# Designing a minibinder against a Rhodobacterales GCN5 N-acetyltransferase

An exposed beta strand poses a double chemical problem. Its backbone offers hydrogen bonds only to a partner in the right register, while its side chains mix greasy groups that favor burial with charged ones that favor water. Our site, on the GCN5 N-acetyltransferase from Rhodobacterales, is of this kind.

The target sequence: MDVRIRPLVRDDSAAVGRIFFLAVHEGTRTAYTAAERLAWAGETIDLASWATRVAQLQGRVAELNGEPVGVMTIDARGYIDLAFVLPSCAGRGIGARLLRACAARAADLGATALSAHASLVARPFFEAQGWHVEAQEIVERRGVPLRRFRMTGPLPTDR

The starting 75-residue binder: MTKEELKEEAKKLIKKFKEKGLTLIFPGNILDEDGKPRSARIVFGEDAEKDDELLNLMTKEALEVAVRVMKIALK

Predicted complex (target, then binder):
Amino acid sequence: MDVRIRPLVRDDSAAVGRIFFLAVHEGTRTAYTAAERLAWAGETIDLASWATRVAQLQGRVAELNGEPVGVMTIDARGYIDLAFVLPSCAGRGIGARLLRACAARAADLGATALSAHASLVARPFFEAQGWHVEAQEIVERRGVPLRRFRMTGPLPTDR
Amino acid sequence: MTKEELKEEAKKLIKKFKEKGLTLIFPGNILDEDGKPRSARIVFGEDAEKDDELLNLMTKEALEVAVRVMKIALK
Repeated sequence: MDVRIRPLVRDDSAAVGRIFFLAVHEGTRTAYTAAERLAWAGETIDLASWATRVAQLQGRVAELNGEPVGVMTIDARGYIDLAFVLPSCAGRGIGARLLRACAARAADLGATALSAHASLVARPFFEAQGWHVEAQEIVERRGVPLRRFRMTGPLPTDR
Repeated sequence: MTKEELKEEAKKLIKKFKEKGLTLIFPGNILDEDGKPRSARIVFGEDAEKDDELLNLMTKEALEVAVRVMKIALK
């Protein structure tokens, strides 16, 4: 397996949109109904919206044999906005590698802790990385309540 | 339902959210000083006094969405 972690760039917006769309619609079927997945990710990929959003984000992309298969974003506060891996690539440690790279970047920018709003599917991943749930929230989207978890995690103390 | 009936229903549902330790977050409209709607990120379940204030400021349409969503979430 040839996995490479690289900086997220503006030209990745289509790949980010595709990874998000597949991760939600295919990768969360065990935890979310079809109506919930539609409310969250929509019926189609909105490329214009993703171009705008990705232009405002910093992070890392994971590539498998040159193909983008995962994305994680992080800001100077240590907040992770996007954290997704293609369902076909799940269970290969790609998420953990993305998190390590993002955490290192956040530490360089002066962050002292990491945070995110995790889905039902993402929560166990973050807990395995030593993160904690601070609050449980219901967020309305397109008339559908979606459960999420406000979580915090430590920066690695190892080098 | 009237706006006042929606407010009373919402208060009952918010109480159930608080008993379960849940926060509700949704986009919605509240009325400004001139009575005009403006967009807001509406948060319930953290502070009873704030919840009541937000209910008084919400438009009827925002209350309708909030009541519907809370009923679905509590099932």

All structures and outcomes here are unverified predictions from a structural model, not measurements.

The binder's first strand pairs with the target's, with T23 and I25 making backbone hydrogen bonds to target residues Q136, I138 and E140. Binder residues F17, L24 and A73 gather around I138, while V69, I72 and A73, on the third helix, meet the target's P145. Every replacement below is in the binder, and each mutant is compared with the parent sequence, the best design up to that point.

1. The mutant with I25L and F26L is predicted to preserve affinity. Both positions lie on the pairing strand. L25 keeps the backbone bonds and the contact with target E137 but loses V139, and L26 rests against E140 as the phenylalanine did. Leucine seems an adequate substitute at both, but with no gain the parent stays.

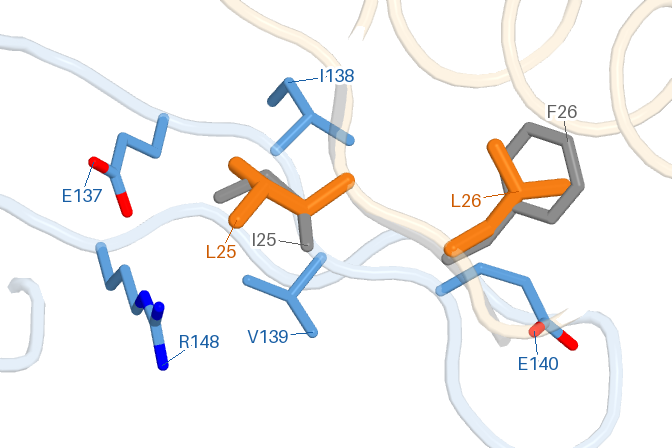
I25L and F26L beside target E137 through E140, with old side chains in gray, new ones in orange and target residues in blue. Dashes in these pictures mark polar contacts in a single prediction; the text counts only contacts that most of the models share.

2. Were the binder to take on V69H, the expected result would be a loss of binding. On the third helix, V69 nestles against target E140, G143 and P145. With histidine, the model cannot place the binder reliably, perhaps because a larger, polar ring fits this spot poorly.

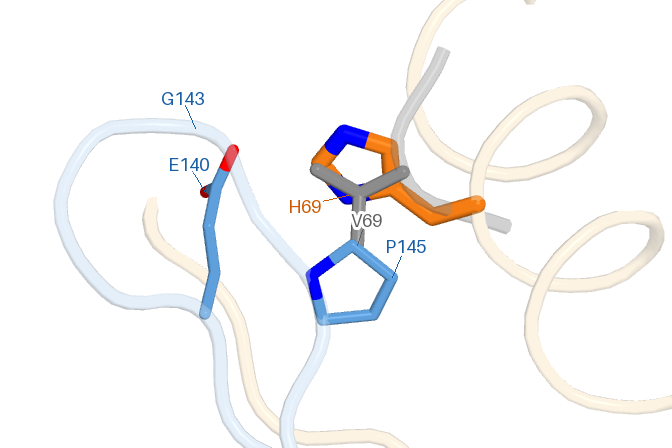
V69H with target E140, G143 and P145.

3. With L24K and I25V applied, binding is presumably reduced. In the parent, L24 covers target I138 and I25 lies over E137 and V139; the mutant has no dependable docked structure. A charge beside I138 could be costly, though the shorter valine may contribute too.

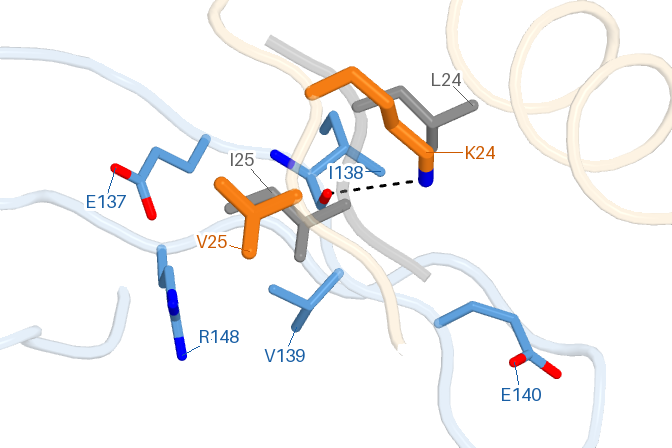
L24K and I25V with target E137 through E140 and R148.

4. On this prediction, L24F with P27I would make binding weaker. The pair enlarges the side chain facing target I138 and replaces a strand proline that only grazes E140. The binder's position becomes uncertain, so contacts cannot tell us which replacement is responsible.

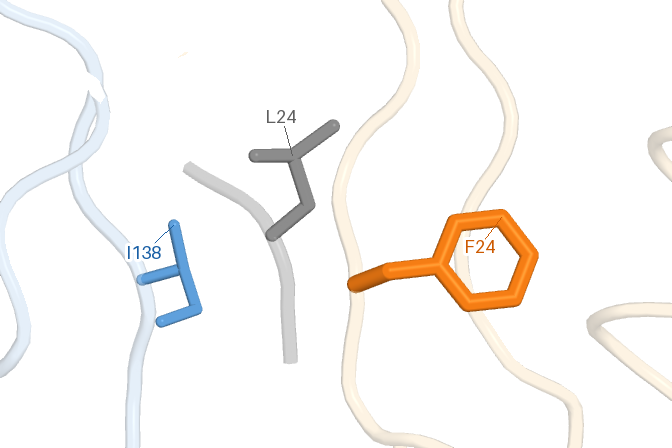
L24F near target I138, with the mutant overlaid on the parent's pose.

5. For L24R with I25H, the affinity forecast is a decline from the parent sequence. Two hydrophobic strand residues become polar, and no convincing complex emerges. As with lysine, a charge at 24 may be a poor neighbor for target I138, but it again arrives with a second change.

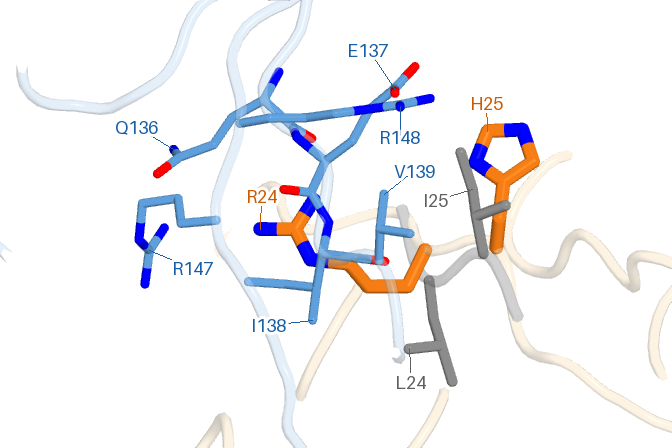
L24R and I25H overlaid on the parent's pose, near target Q136 through V139, R147 and R148.

6. The P27F mutant is predicted to be strongly affinity-enhancing. Phenylalanine only brushes target E140, as proline did, so contacts do not explain the gain. One possibility is that removing proline frees the strand's geometry and restores a backbone NH. P27F enters the parent sequence.

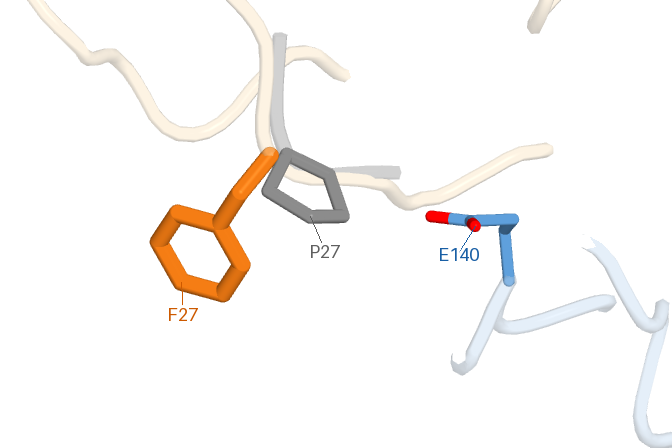
P27F beside target E140.

7. Were the binder to adopt G21N, the modelled result would be a large loss of binding. G21 sits in the loop before the pairing strand, at the fringe of target Q136. Asparagine leaves the docking unresolved, and glycine's marginal contact offers no explanation.

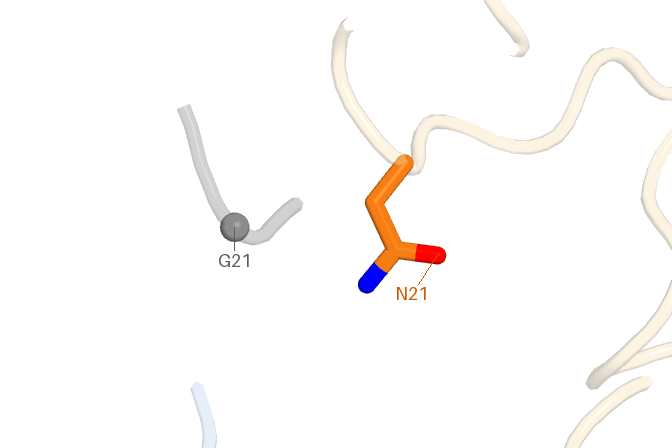
G21N overlaid on the parent's pose, with no target residue close enough to draw.

8. With L24F applied alone, binding is presumably much reduced. Leucine's contact with target I138 gives way to a complex the model cannot settle. In this parent, which has phenylalanine at 27, the strand may be unable to accommodate another ring.

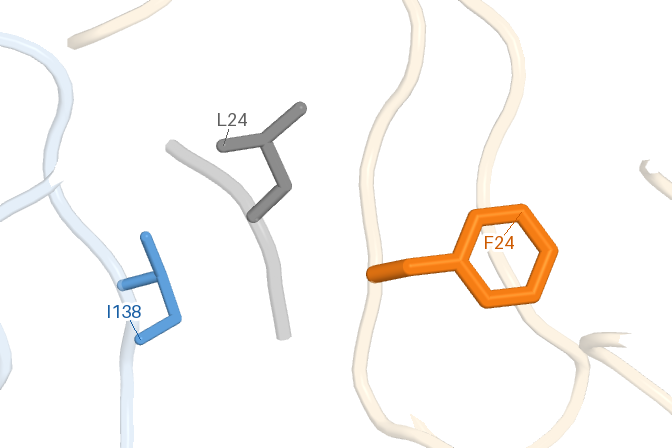
L24F and target I138, with the mutant overlaid on the parent's pose.

9. On this prediction, L24F together with F27N would make binding stronger. F24 reaches target E140 as well as I138. N27 hydrogen-bonds to E140 through its own backbone and also engages that residue's backbone, while T23 gains a backbone bond to Q136. Only F27N separates this mutant from the previous one, so position 27 appears to govern whether the ring at 24 is tolerated. Both replacements are carried forward.

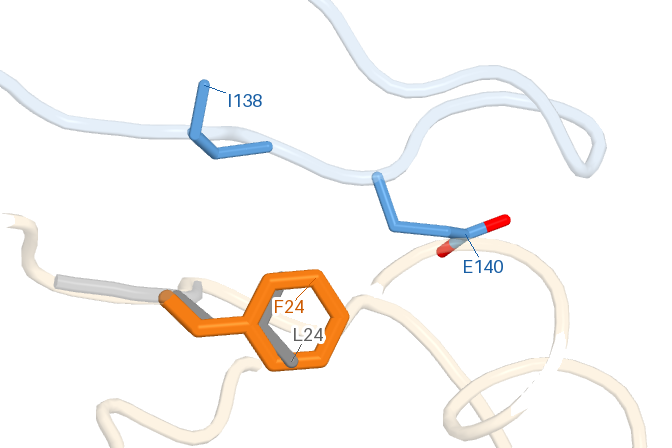
L24F with target I138 and E140.

10. For F17Y with I25Y, the computed affinity falls below that of the parent sequence. Y17, on the first helix, still touches target I138. Y25 keeps isoleucine's contacts and adds a hydrogen bond to E137, but N27 loses its bonds to E140. A new hydrogen bond need not be a net gain, since polar groups must shed water to form it.

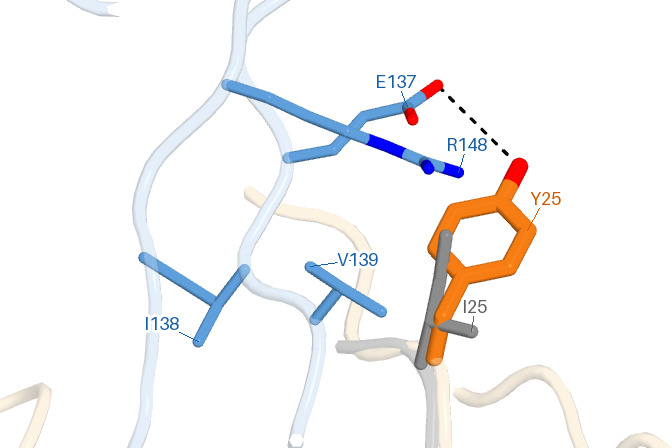
I25Y with target E137, I138, V139 and R148.

11. The mutant with F24L and I72E is predicted to leave affinity about unchanged. L24 retains target I138 but not E140, and N27's bonds to E140 disappear. On the third helix, glutamate meets P145 as isoleucine did, plausibly using its methylene groups while the charge stays in water. The parent is retained.

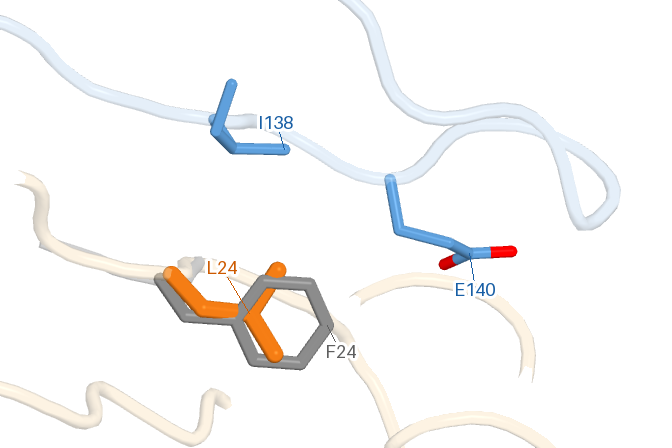
F24L with target I138 and E140.

12. Were the binder to take on F24W and R41K, the expected result would be a steep loss of binding. Tryptophan hardly reaches target I138, and E140 loses its contacts with positions 24, 26 and 65, along with the bond from N27's backbone. K41, on the second strand, still holds a positive charge near target R148. The bulky indole may be dislodging the strand, though its effect is not isolated.

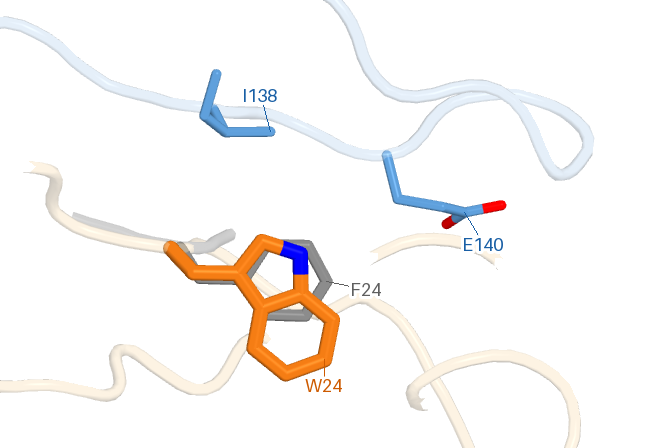
F24W with target I138 and E140.

13. With L22F and F24I applied, binding is presumably weakened. The loop residue at 22 extends its reach from target Q136 to E137, I138 and R147, and K20 gains a backbone bond to Q136. However, I24 only skims I138, and N27 loses its bond to the backbone of E140. Extra contact at the loop apparently cannot make up for looser packing along the strand.

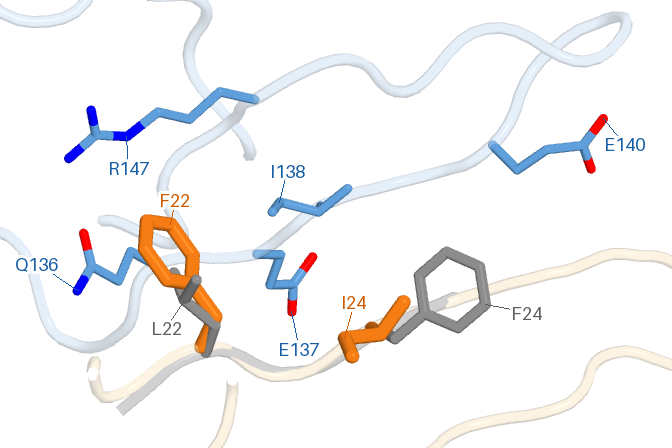
L22F and F24I with target Q136, E137, I138, E140 and R147.

14. On this prediction, F24L alone would make binding about the same. Leucine keeps target I138, while the contact with E140 and N27's hydrogen bonds vanish. This suggests that the gain in mutant 9 owes more to F27N than to the ring at 24, and that it does not depend on those bonds. The parent keeps F24.

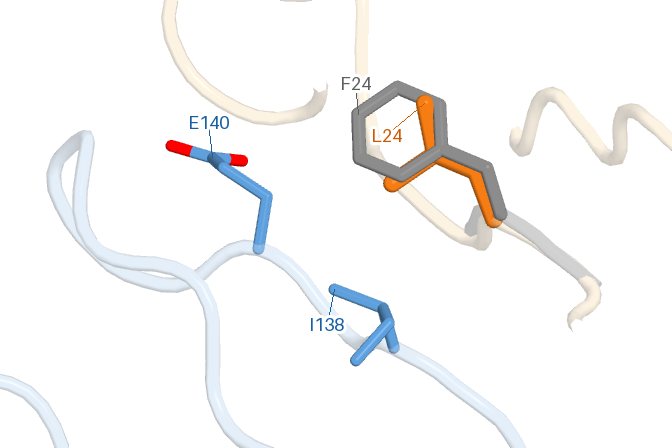
F24L beside target I138 and E140.

15. For F17Y with N27M, the affinity forecast is a sharp decline from the parent sequence. The model finds no trustworthy arrangement to replace the one where F17 meets target I138 and N27 bonds to E140. A large hydrophobic residue at 27 may again conflict with F24, but F17Y, also present in the weaker mutant 10, could share the blame.

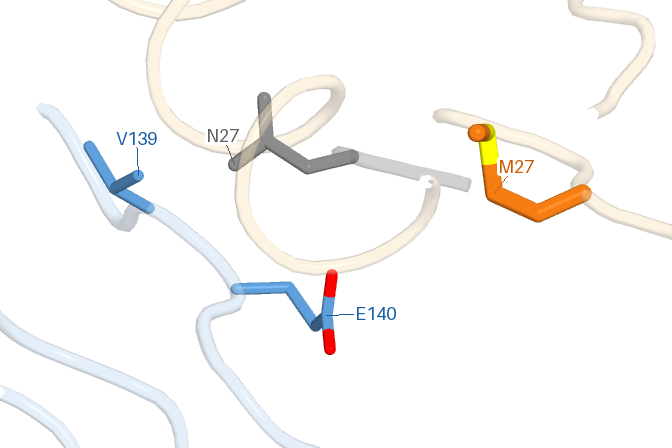
N27M overlaid on the parent's pose, near target V139 and E140.

16. The G21V mutant is predicted to enhance affinity. Valine, like glycine, makes only glancing contact with target Q136, and E140 loses both N27's hydrogen bonds and its contact with V65. The contacts therefore do not account for the gain. Valine may favor a useful loop shape that asparagine, in an earlier parent, did not. G21V joins the parent sequence.

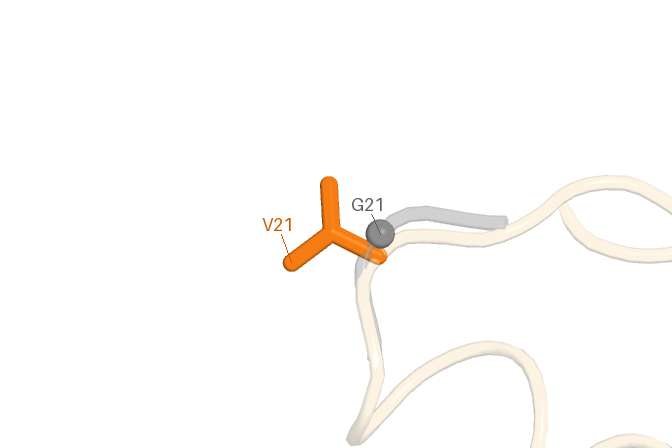
G21V, with no target residue close enough to draw.

17. Were the binder to adopt L22I and V69I, the modelled result would be a severe loss of binding. The parent's L22 leans on target Q136, and V69 fits against E140, G143 and P145. Both replacements look conservative, yet the mutant has no well-defined binding mode. Either the shifted branch at 22 or the extra carbon at 69 could disturb the fit.

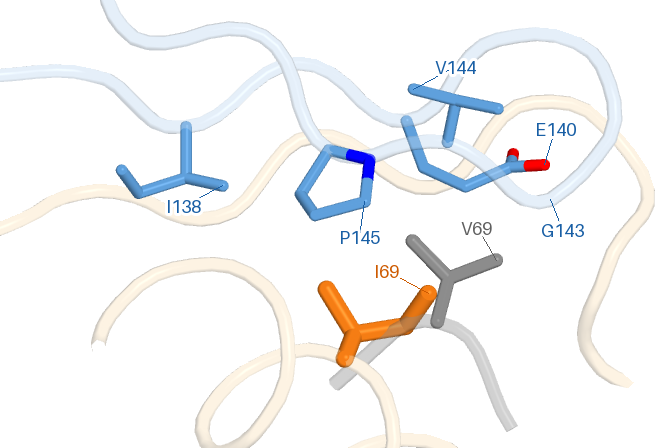
V69I with target I138, E140, G143, V144 and P145.

18. With I42L and I72E applied, binding is presumably maintained. Position 42, on the second strand, has no lasting target contact with either side chain. E72 again meets target P145, and N27 regains its backbone bond to E140. Position 72 looks permissive, but the parent stays as it is.

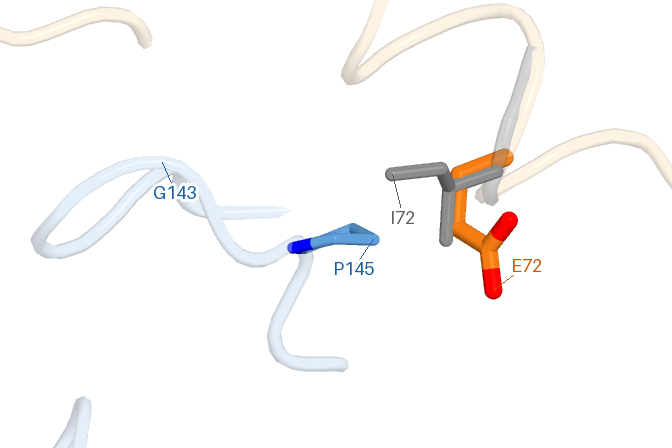
I72E with target G143 and P145.

19. On this prediction, L22I alone would make binding much weaker. The side chain shifts from target Q136 to I138. T23 picks up E137 and N27 recovers its bonds to E140, but F24 loses E140, V69 loses G143 and A73 loses I138. Branching next to the backbone may shift the whole interface. This replacement could by itself explain mutant 17, leaving the effect of V69I unknown.

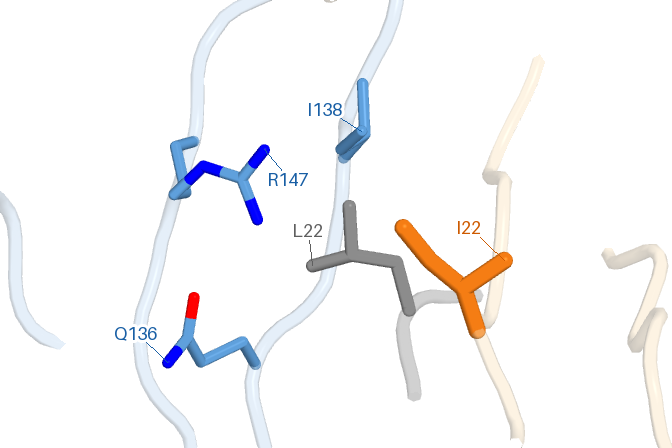
L22I with target Q136, I138 and R147.

The best design overall is mutant 16, which differs from the start by G21V, L24F and P27N. It is predicted to bind far better, with a confidently modelled interface that also includes a hydrogen bond from binder R68 to the backbone of target G143.

Its sequence: MTKEELKEEAKKLIKKFKEKVLTFIFNGNILDEDGKPRSARIVFGEDAEKDDELLNLMTKEALEVAVRVMKIALK

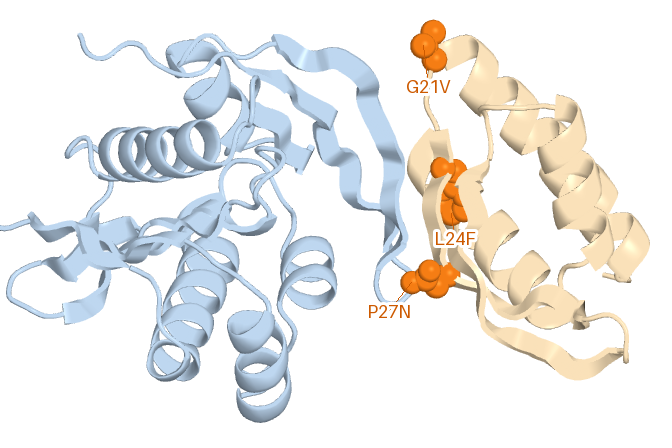
The final complex, with the target in pale blue, the binder in pale orange and side chains that differ from the start as orange spheres.

So what does this target want? The predictions favor a binder strand whose backbone, at positions 23 and 25, pairs with target I138 and E140. They favor hydrophobic cover for I138 from binder F17, A73 and leucine or phenylalanine at 24, the latter tolerated alongside N27. Isoleucine and phenylalanine serve at 25 and 26, as does a pair of leucines. In the loop, the preference is for valine at 21 and leucine at 22, with L22 against target Q136. Near target P145, compact V69 is worth keeping, while 72 accepts isoleucine or glutamate. Asparagine is the favored residue at 27, although its hydrogen bonds appear dispensable.

The predictions argue against proline at 27, asparagine at 21, isoleucine at 22, histidine at 69, and phenylalanine at both 24 and 27. Tyrosine at 17 and charged residues, tryptophan or isoleucine at 24 also look risky, though they appear only in combination with other replacements. Throughout, preserving the fit around target I138 seems to matter more than adding contacts.